Designing a minibinder against ribonuclease VapC

The chemical problem at this site on the bacterial ribonuclease VapC is that greasy and charged groups sit side by side. Leucines, valines and aromatic rings lie among arginines and glutamates, so a binder has to cover nonpolar surface without stranding the neighboring charges away from water. The structures and binding changes described here all come from computation, not experiment.

Target sequence: MGRAIVYLIDTNIIIYYLEGEQAAVSFLRSHRGKLAISPITWMETLSYSFSADEEHVVRTFLKEFRLIEISSFVMELSVEIRRKKKMKLPDAIIAASAVHHDLILVTRNIKDFNGTALKTLDPFAAS

Starting binder, 93 residues: RRRRRRRARRLLRKFLRKLRRKLKRHNHKALKILDDFLDKTDDDNVTADDIVELLQKLRKAFNDSKDNGPKARSILSFLPLIAFILEFEDDEE

Each mutant is built on and compared with the baseline, meaning the best design so far. Substituted residues always belong to the binder.

1. Threonine goes in place of Pro80 and isoleucine in place of Glu87. The proline in helix 4 rests on target Tyr17 and Leu18, while the loop glutamate forms salt bridges with target Arg29 and Arg32. Predicted affinity falls far below the baseline, and no reliable bound arrangement emerges. Losing the charge pairs is a plausible cause, but the two effects cannot be separated.

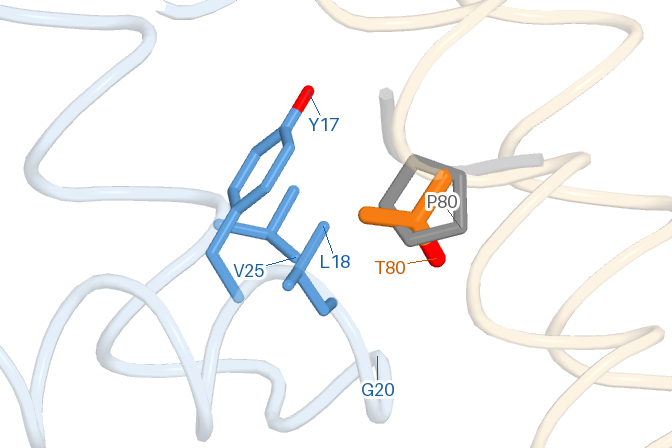
Threonine in place of Pro80 near target Tyr17, Leu18, Gly20 and Val25, with the old side chain gray, the new one orange and target residues blue. These views use one predicted model apiece and draw its polar contacts as dashes; the text follows the consensus of the predictions, so the two can differ.

2. This mutant has valine in place of Ile85, a helix 4 residue lying against target Thr60 and Phe61. Modelled binding takes a step back, and the binder's placement is uncertain. Valine is one carbon shorter, so it may fall short of that surface.

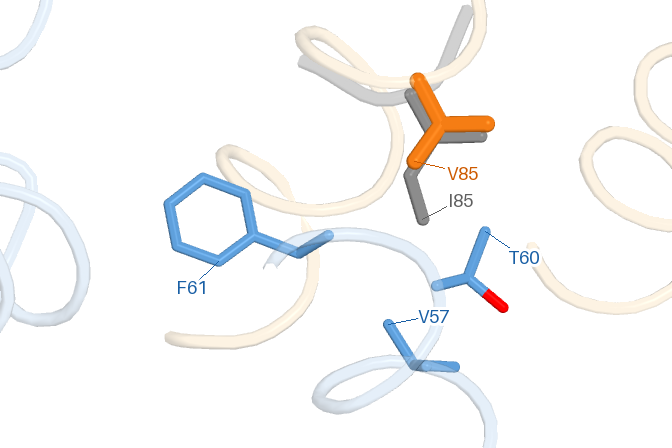
Valine in place of Ile85, with target Val57, Thr60 and Phe61.

3. With leucine in place of Ile85, over the same target Thr60 and Phe61, the binder is predicted to grip worse. Again there is no dependable model of the complex. Leucine keeps the size and moves the branch, while valine keeps the branch and loses size, so the position seems to need both.

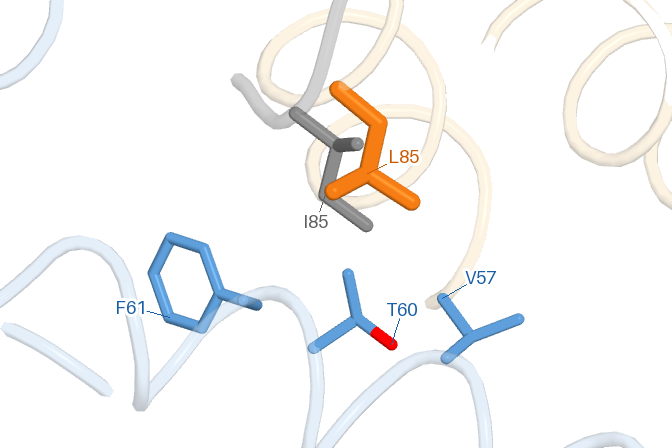
Leucine in place of Ile85, with target Val57, Thr60 and Phe61.

4. Here glutamate goes in place of Ser77 in helix 4, which touches target Leu18 and hydrogen bonds to its backbone. The computed affinity comes out behind the baseline, with the docking unresolved. Glutamate cannot donate a hydrogen bond as serine can, and it probably brings too much bulk close to the target's main chain.

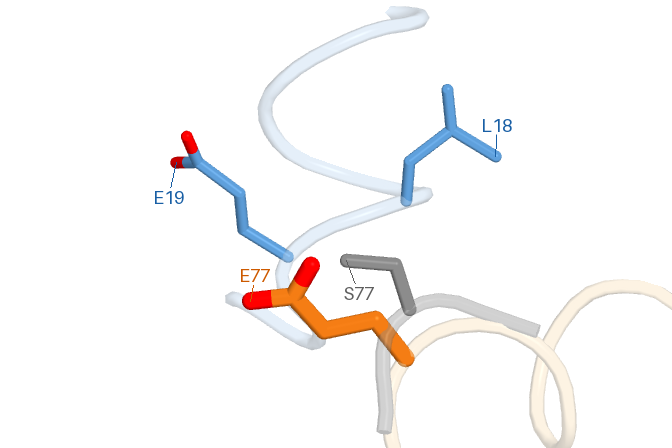
Glutamate in place of Ser77, beside target Leu18 and Glu19.

5. Once asparagine is in place of Ser77, the partner of target Leu18, the binder is expected to hold more loosely than the baseline. Its position on the target is again unsettled. Asparagine is neutral and can donate hydrogen bonds, which suggests that serine's compact geometry matters beyond its polarity.

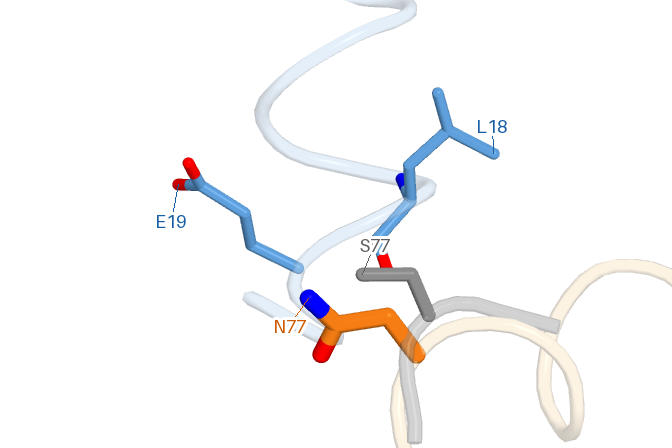
Asparagine in place of Ser77, beside target Leu18 and Glu19.

6. This mutant pairs histidine in place of Gln56 with tryptophan in place of Phe84. The glutamine in helix 3 hydrogen bonds to the backbone of target Gly20, and the helix 4 phenylalanine nestles among target Tyr17, Leu28, Leu35, Phe61, Glu64 and Phe65. The affinity prediction is a decline. With no trustworthy structure, either a lost hydrogen bond or an oversized ring could be responsible.

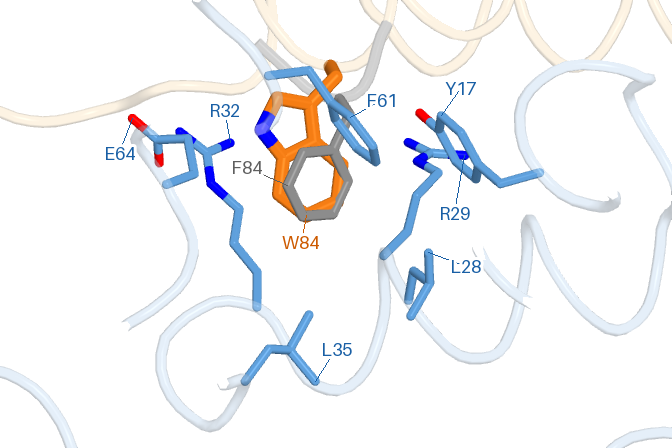
Tryptophan in place of Phe84, with target Tyr17, Leu28, Leu35, Phe61 and their neighbors.

7. Tyrosine goes in place of Val52, which touches target Val25 and Arg29 from helix 3. The model shows a large improvement on the baseline. Tyrosine keeps both contacts and also reaches target Tyr17, packing against it and hydrogen bonding to it. That added reach probably outweighs the polar links that binder Gln56 and Arg59 lose to target Gly20 and Glu21. This mutant becomes the baseline.

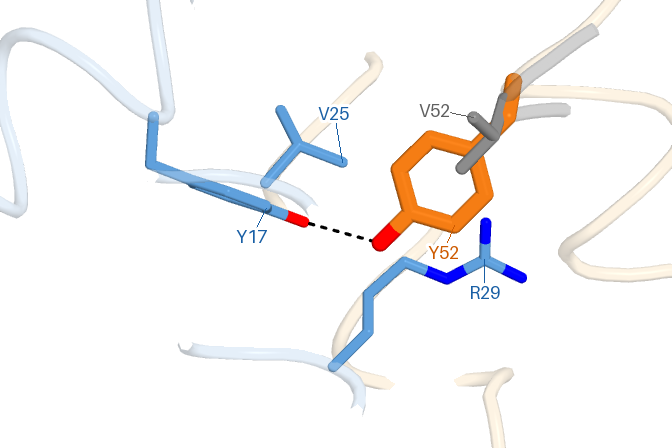
Tyrosine in place of Val52, with target Tyr17, Val25 and Arg29.

8. Next come lysine in place of Leu81 and leucine in place of Phe84. In helix 4, Leu81 covers target Leu18, Val57, Val58 and Phe61, and Phe84 fills the adjacent aromatic pocket. The binder is predicted to grip far worse and finds no convincing placement. Burying a charge and shrinking the pocket's occupant could both be costly, though neither is tested alone.

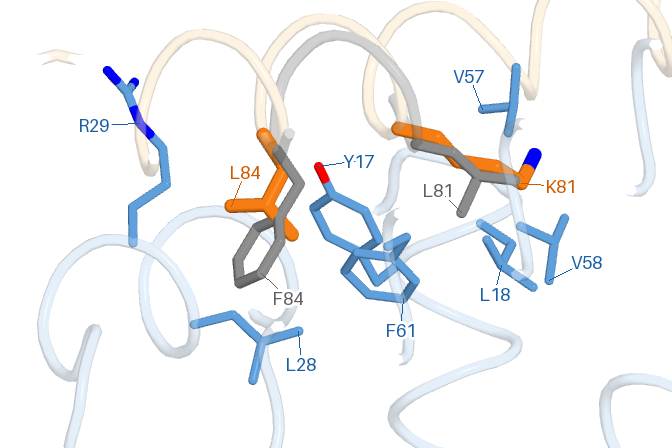
Lysine in place of Leu81 and leucine in place of Phe84, with target Tyr17, Leu18, Leu28, Val57, Val58 and Phe61.

9. This mutant has phenylalanine in place of Leu11, which meets target Asp53, His56 and Val57 from helix 1, and methionine in place of Pro80, over target Tyr17 and Leu18. Its computed affinity comes out ahead. Phe11 keeps His56 and Val57, and Met80 retains the proline's contacts, including a backbone hydrogen bond to Tyr17. Binder Arg4 gains a salt bridge to target Glu64, and binder Ser74 a hydrogen bond to target Glu54. Larger nonpolar side chains or a more regular helix 4 may help, but neither substitution can claim the credit. Both are carried forward.

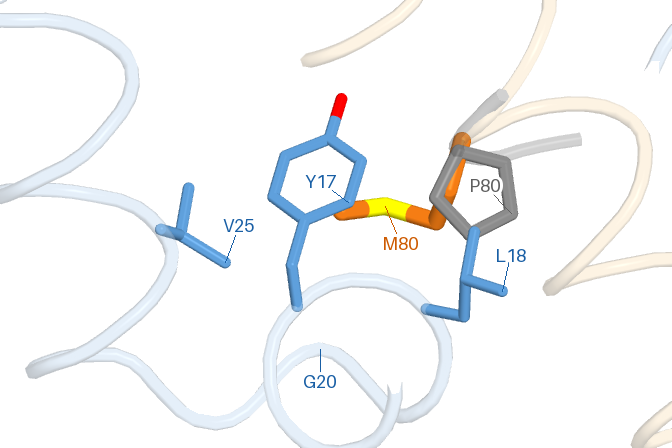
Methionine in place of Pro80, with target Tyr17, Leu18, Gly20 and Val25.

10. With tyrosine in place of Phe84, in the pocket lined by target Tyr17, Leu28, Phe61, Glu64 and Phe65, the binder is expected to hold about as tightly as the baseline. The ring keeps those contacts, and the residue adds hydrogen bonds involving Tyr17 and the Leu28 backbone. These may only repay the cost of taking a hydroxyl out of water. Phenylalanine stays.

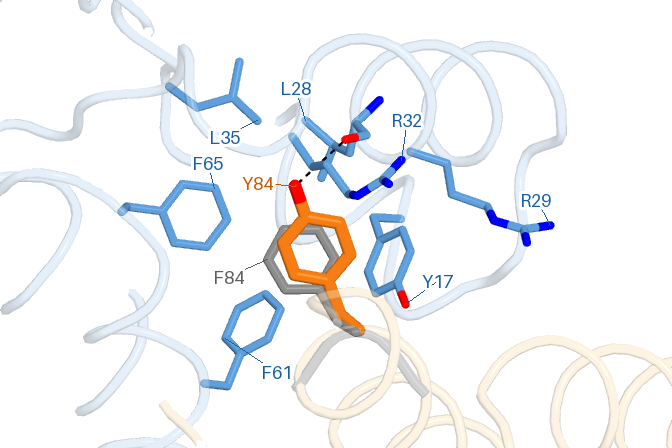
Tyrosine in place of Phe84, with target Tyr17, Leu28, Phe61, Phe65 and their neighbors.

11. Aspartate goes in place of Tyr52, which hydrogen bonds to target Tyr17 and leans on target Arg29. Predicted affinity declines. Aspartate forms a salt bridge with Arg29, but the Tyr17 bond disappears, as does binder Asp49's own bridge to Arg29. In effect, the binder seems to swap one charge pair for another while giving up the ring.

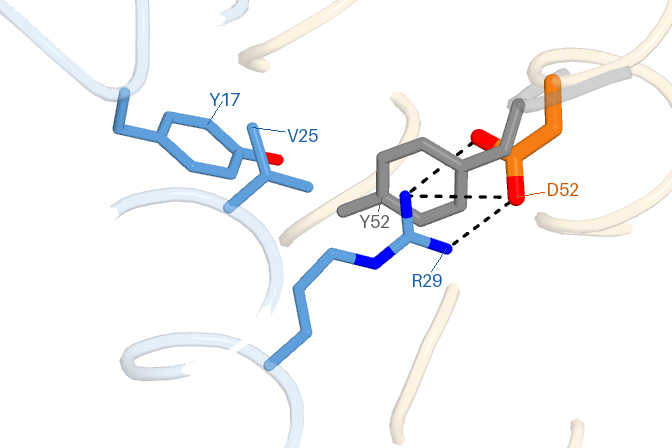
Aspartate in place of Tyr52, with target Tyr17, Val25 and Arg29.

12. This mutant combines alanine in place of Leu81, on the nonpolar patch around target Val57, with tryptophan in place of Phe84, in the aromatic pocket. Modelled binding slips from the baseline. Tryptophan extends to target Arg29, Arg32 and Leu35, but alanine keeps only target Phe61, abandoning Leu18, Val57 and Val58. The bigger ring apparently cannot make up for the gap next door, and may carry a cost of its own.

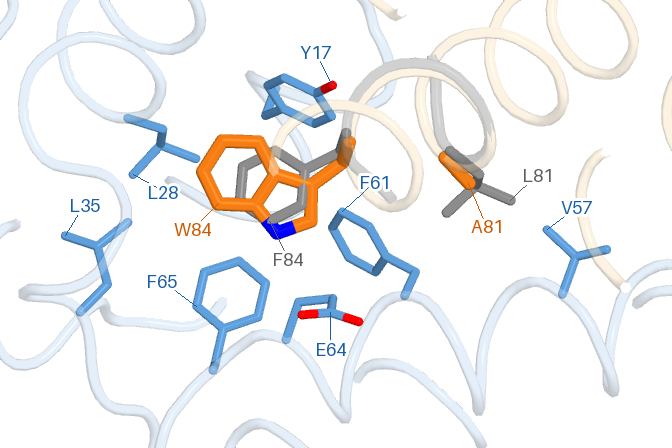
Alanine in place of Leu81 and tryptophan in place of Phe84, with target Tyr17, Leu28, Leu35, Val57 and Phe61.

13. With aspartate in place of Glu89, a loop residue that only grazes target Arg32, the binder is predicted to grip better. Aspartate makes just as little contact. Elsewhere, binder Phe84 picks up target Arg32 and binder Phe88 leaves target Glu64, but these shifts do not clearly explain the gain. Asp89 joins the baseline.

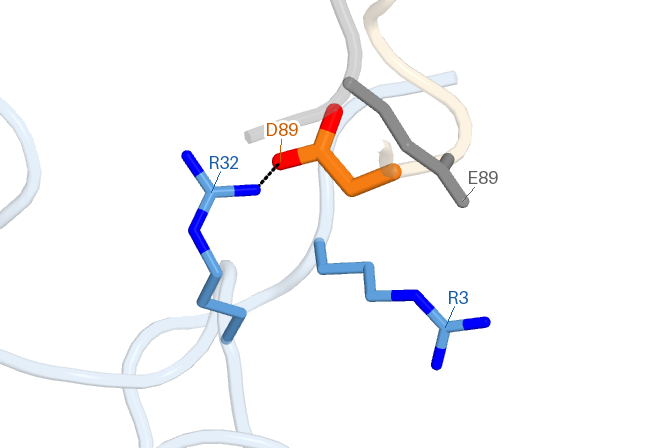
Aspartate in place of Glu89, near target Arg3 and Arg32.

14. Valine goes in place of Arg4, which lies along target Thr60 and Lys63 from helix 1 and pairs with target Glu64. The computed affinity comes out behind. Valine hardly reaches Thr60, so both the length and the charge of arginine appear useful here.

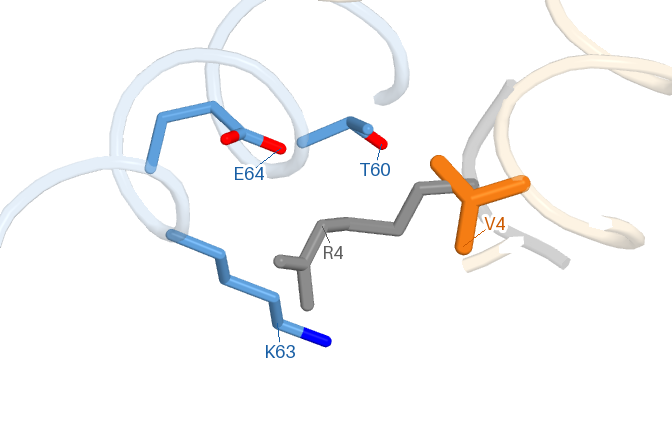
Valine in place of Arg4, with target Thr60, Lys63 and Glu64.

15. Methionine goes in place of Ser77, hydrogen bonded to the backbone of target Leu18, and tryptophan in place of Phe84 in the pocket. The binder is expected to hold far more loosely. Methionine trades the hydrogen bond for packing on target Leu18, Phe50, Glu54 and Val57, while tryptophan hydrogen bonds to target Glu64. The whole binder shifts, and its Arg4 and Phe11 lose contacts. The two bulky residues probably push it out of register.

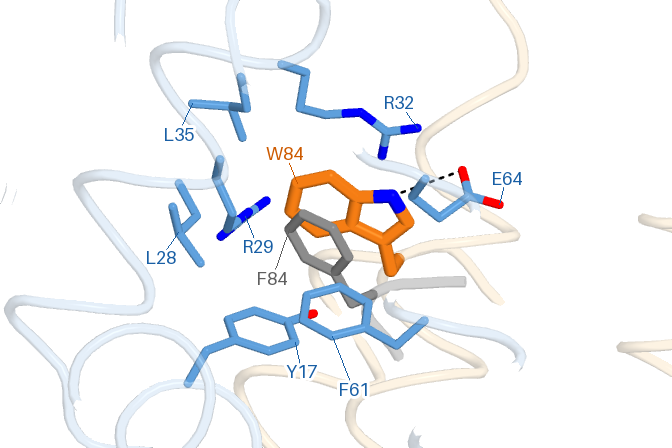
Tryptophan in place of Phe84, with target Tyr17, Leu28, Arg32, Leu35, Phe61 and Glu64.

16. Here the only substitution is tryptophan in place of Phe84, which touches target Tyr17, Leu28, Arg32, Phe61, Glu64 and Phe65. The affinity prediction is a decline. Tryptophan gains Leu35 but loses Glu64, and binder Ser74 drops its hydrogen bond to target Glu54. The pocket seems better matched to a single ring. The loss is smaller than in mutant 15, suggesting that Met77 adds to the damage there.

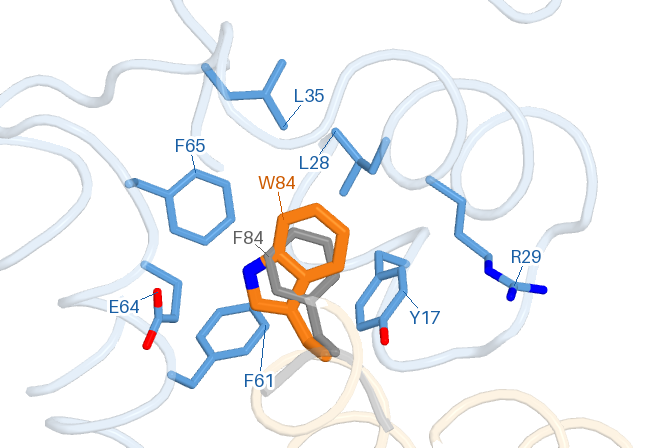
Tryptophan in place of Phe84, with target Tyr17, Leu28, Leu35, Phe61, Glu64 and Phe65.

17. Leucine goes in place of Arg1, at the binder's N-terminus, which pairs with target Glu64 but also sits near the positive target Arg32. The model shows weaker binding than the baseline. Leucine makes no lasting contact, so the salt bridge is probably worth more than the repulsion costs.

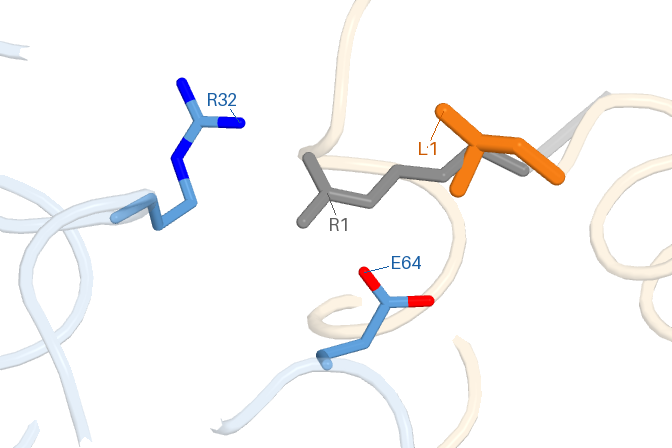
Leucine in place of Arg1, near target Arg32 and Glu64.

18. Alanine in place of Leu81 and tryptophan in place of Phe84 return, now alongside Asp89, with the old residues still covering the nonpolar patch and filling the pocket. This binder is predicted to grip far worse. Tryptophan again spreads widely, and alanine touches only target Phe61. Since tryptophan alone costs less on this baseline, the extra loss points to the missing leucine.

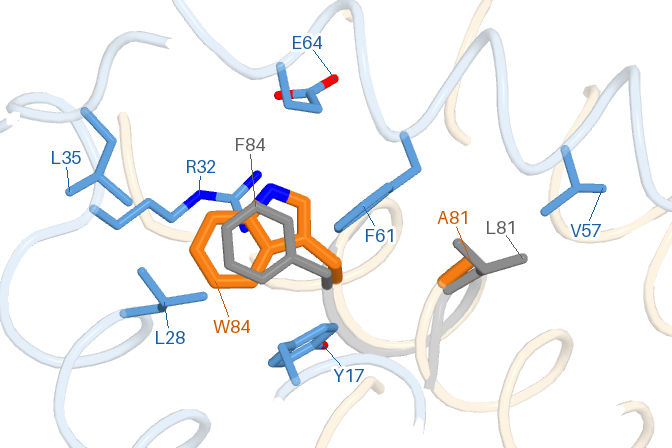
Alanine in place of Leu81 and tryptophan in place of Phe84, with target Tyr17, Leu28, Arg32, Leu35, Val57 and Phe61.

19. This mutant has glutamate in place of Ile82, which rests on target Val57 from helix 4. Its computed affinity comes out behind. Glutamate scarcely meets Val57, and binder Arg4 loses its hold on target Thr60, Lys63 and Glu64. A carboxylate is a poor cover for valine and may also disturb how helix 1 sits.

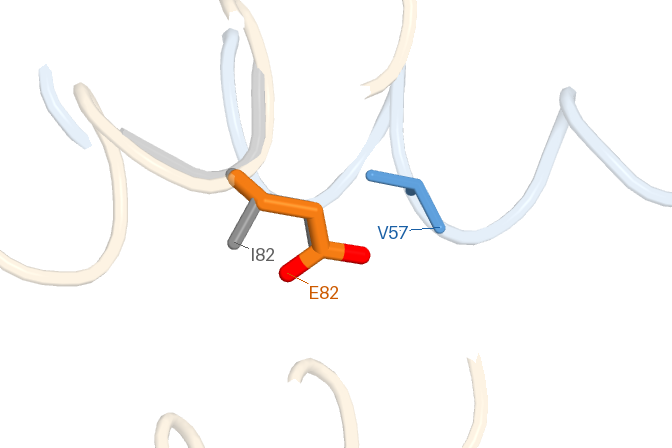
Glutamate in place of Ile82, beside target Val57.

The best design overall is mutant 13, which carries Phe11, Tyr52, Met80 and Asp89. It is predicted to bind far better than the starting design, and its interface is modelled with confidence.

Final sequence: RRRRRRRARRFLRKFLRKLRRKLKRHNHKALKILDDFLDKTDDDNVTADDIYELLQKLRKAFNDSKDNGPKARSILSFLMLIAFILEFDDDEE

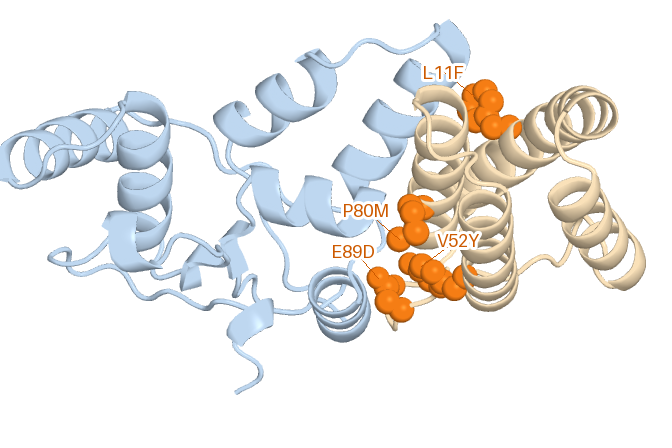
The final complex, with the target pale blue, the binder pale orange and side chains that differ from the start as orange spheres.

The predictions favor a closely fitted nonpolar core on binder helix 4: leucine at 81 over target Leu18, Val57, Val58 and Phe61, isoleucines at 82 and 85, and phenylalanine or tyrosine at 84 in the aromatic pocket. Beside that core, they favor a small serine at 77 for the target's Leu18 backbone and a tyrosine at 52 that spans target Tyr17 and Arg29. Phe11 and Met80 are supported only as a pair, and Asp89 helps for reasons that remain unclear.

At the rim, the models prefer complementary charges, with binder Arg1 and Arg4 facing target Glu64. Binder Asp49 and Glu87 likewise face target Arg29, though neither is tested alone. The predictions argue against tryptophan at 84, larger residues at 77, shrinking or reshaping the core's aliphatic side chains, and putting charge on the nonpolar patch.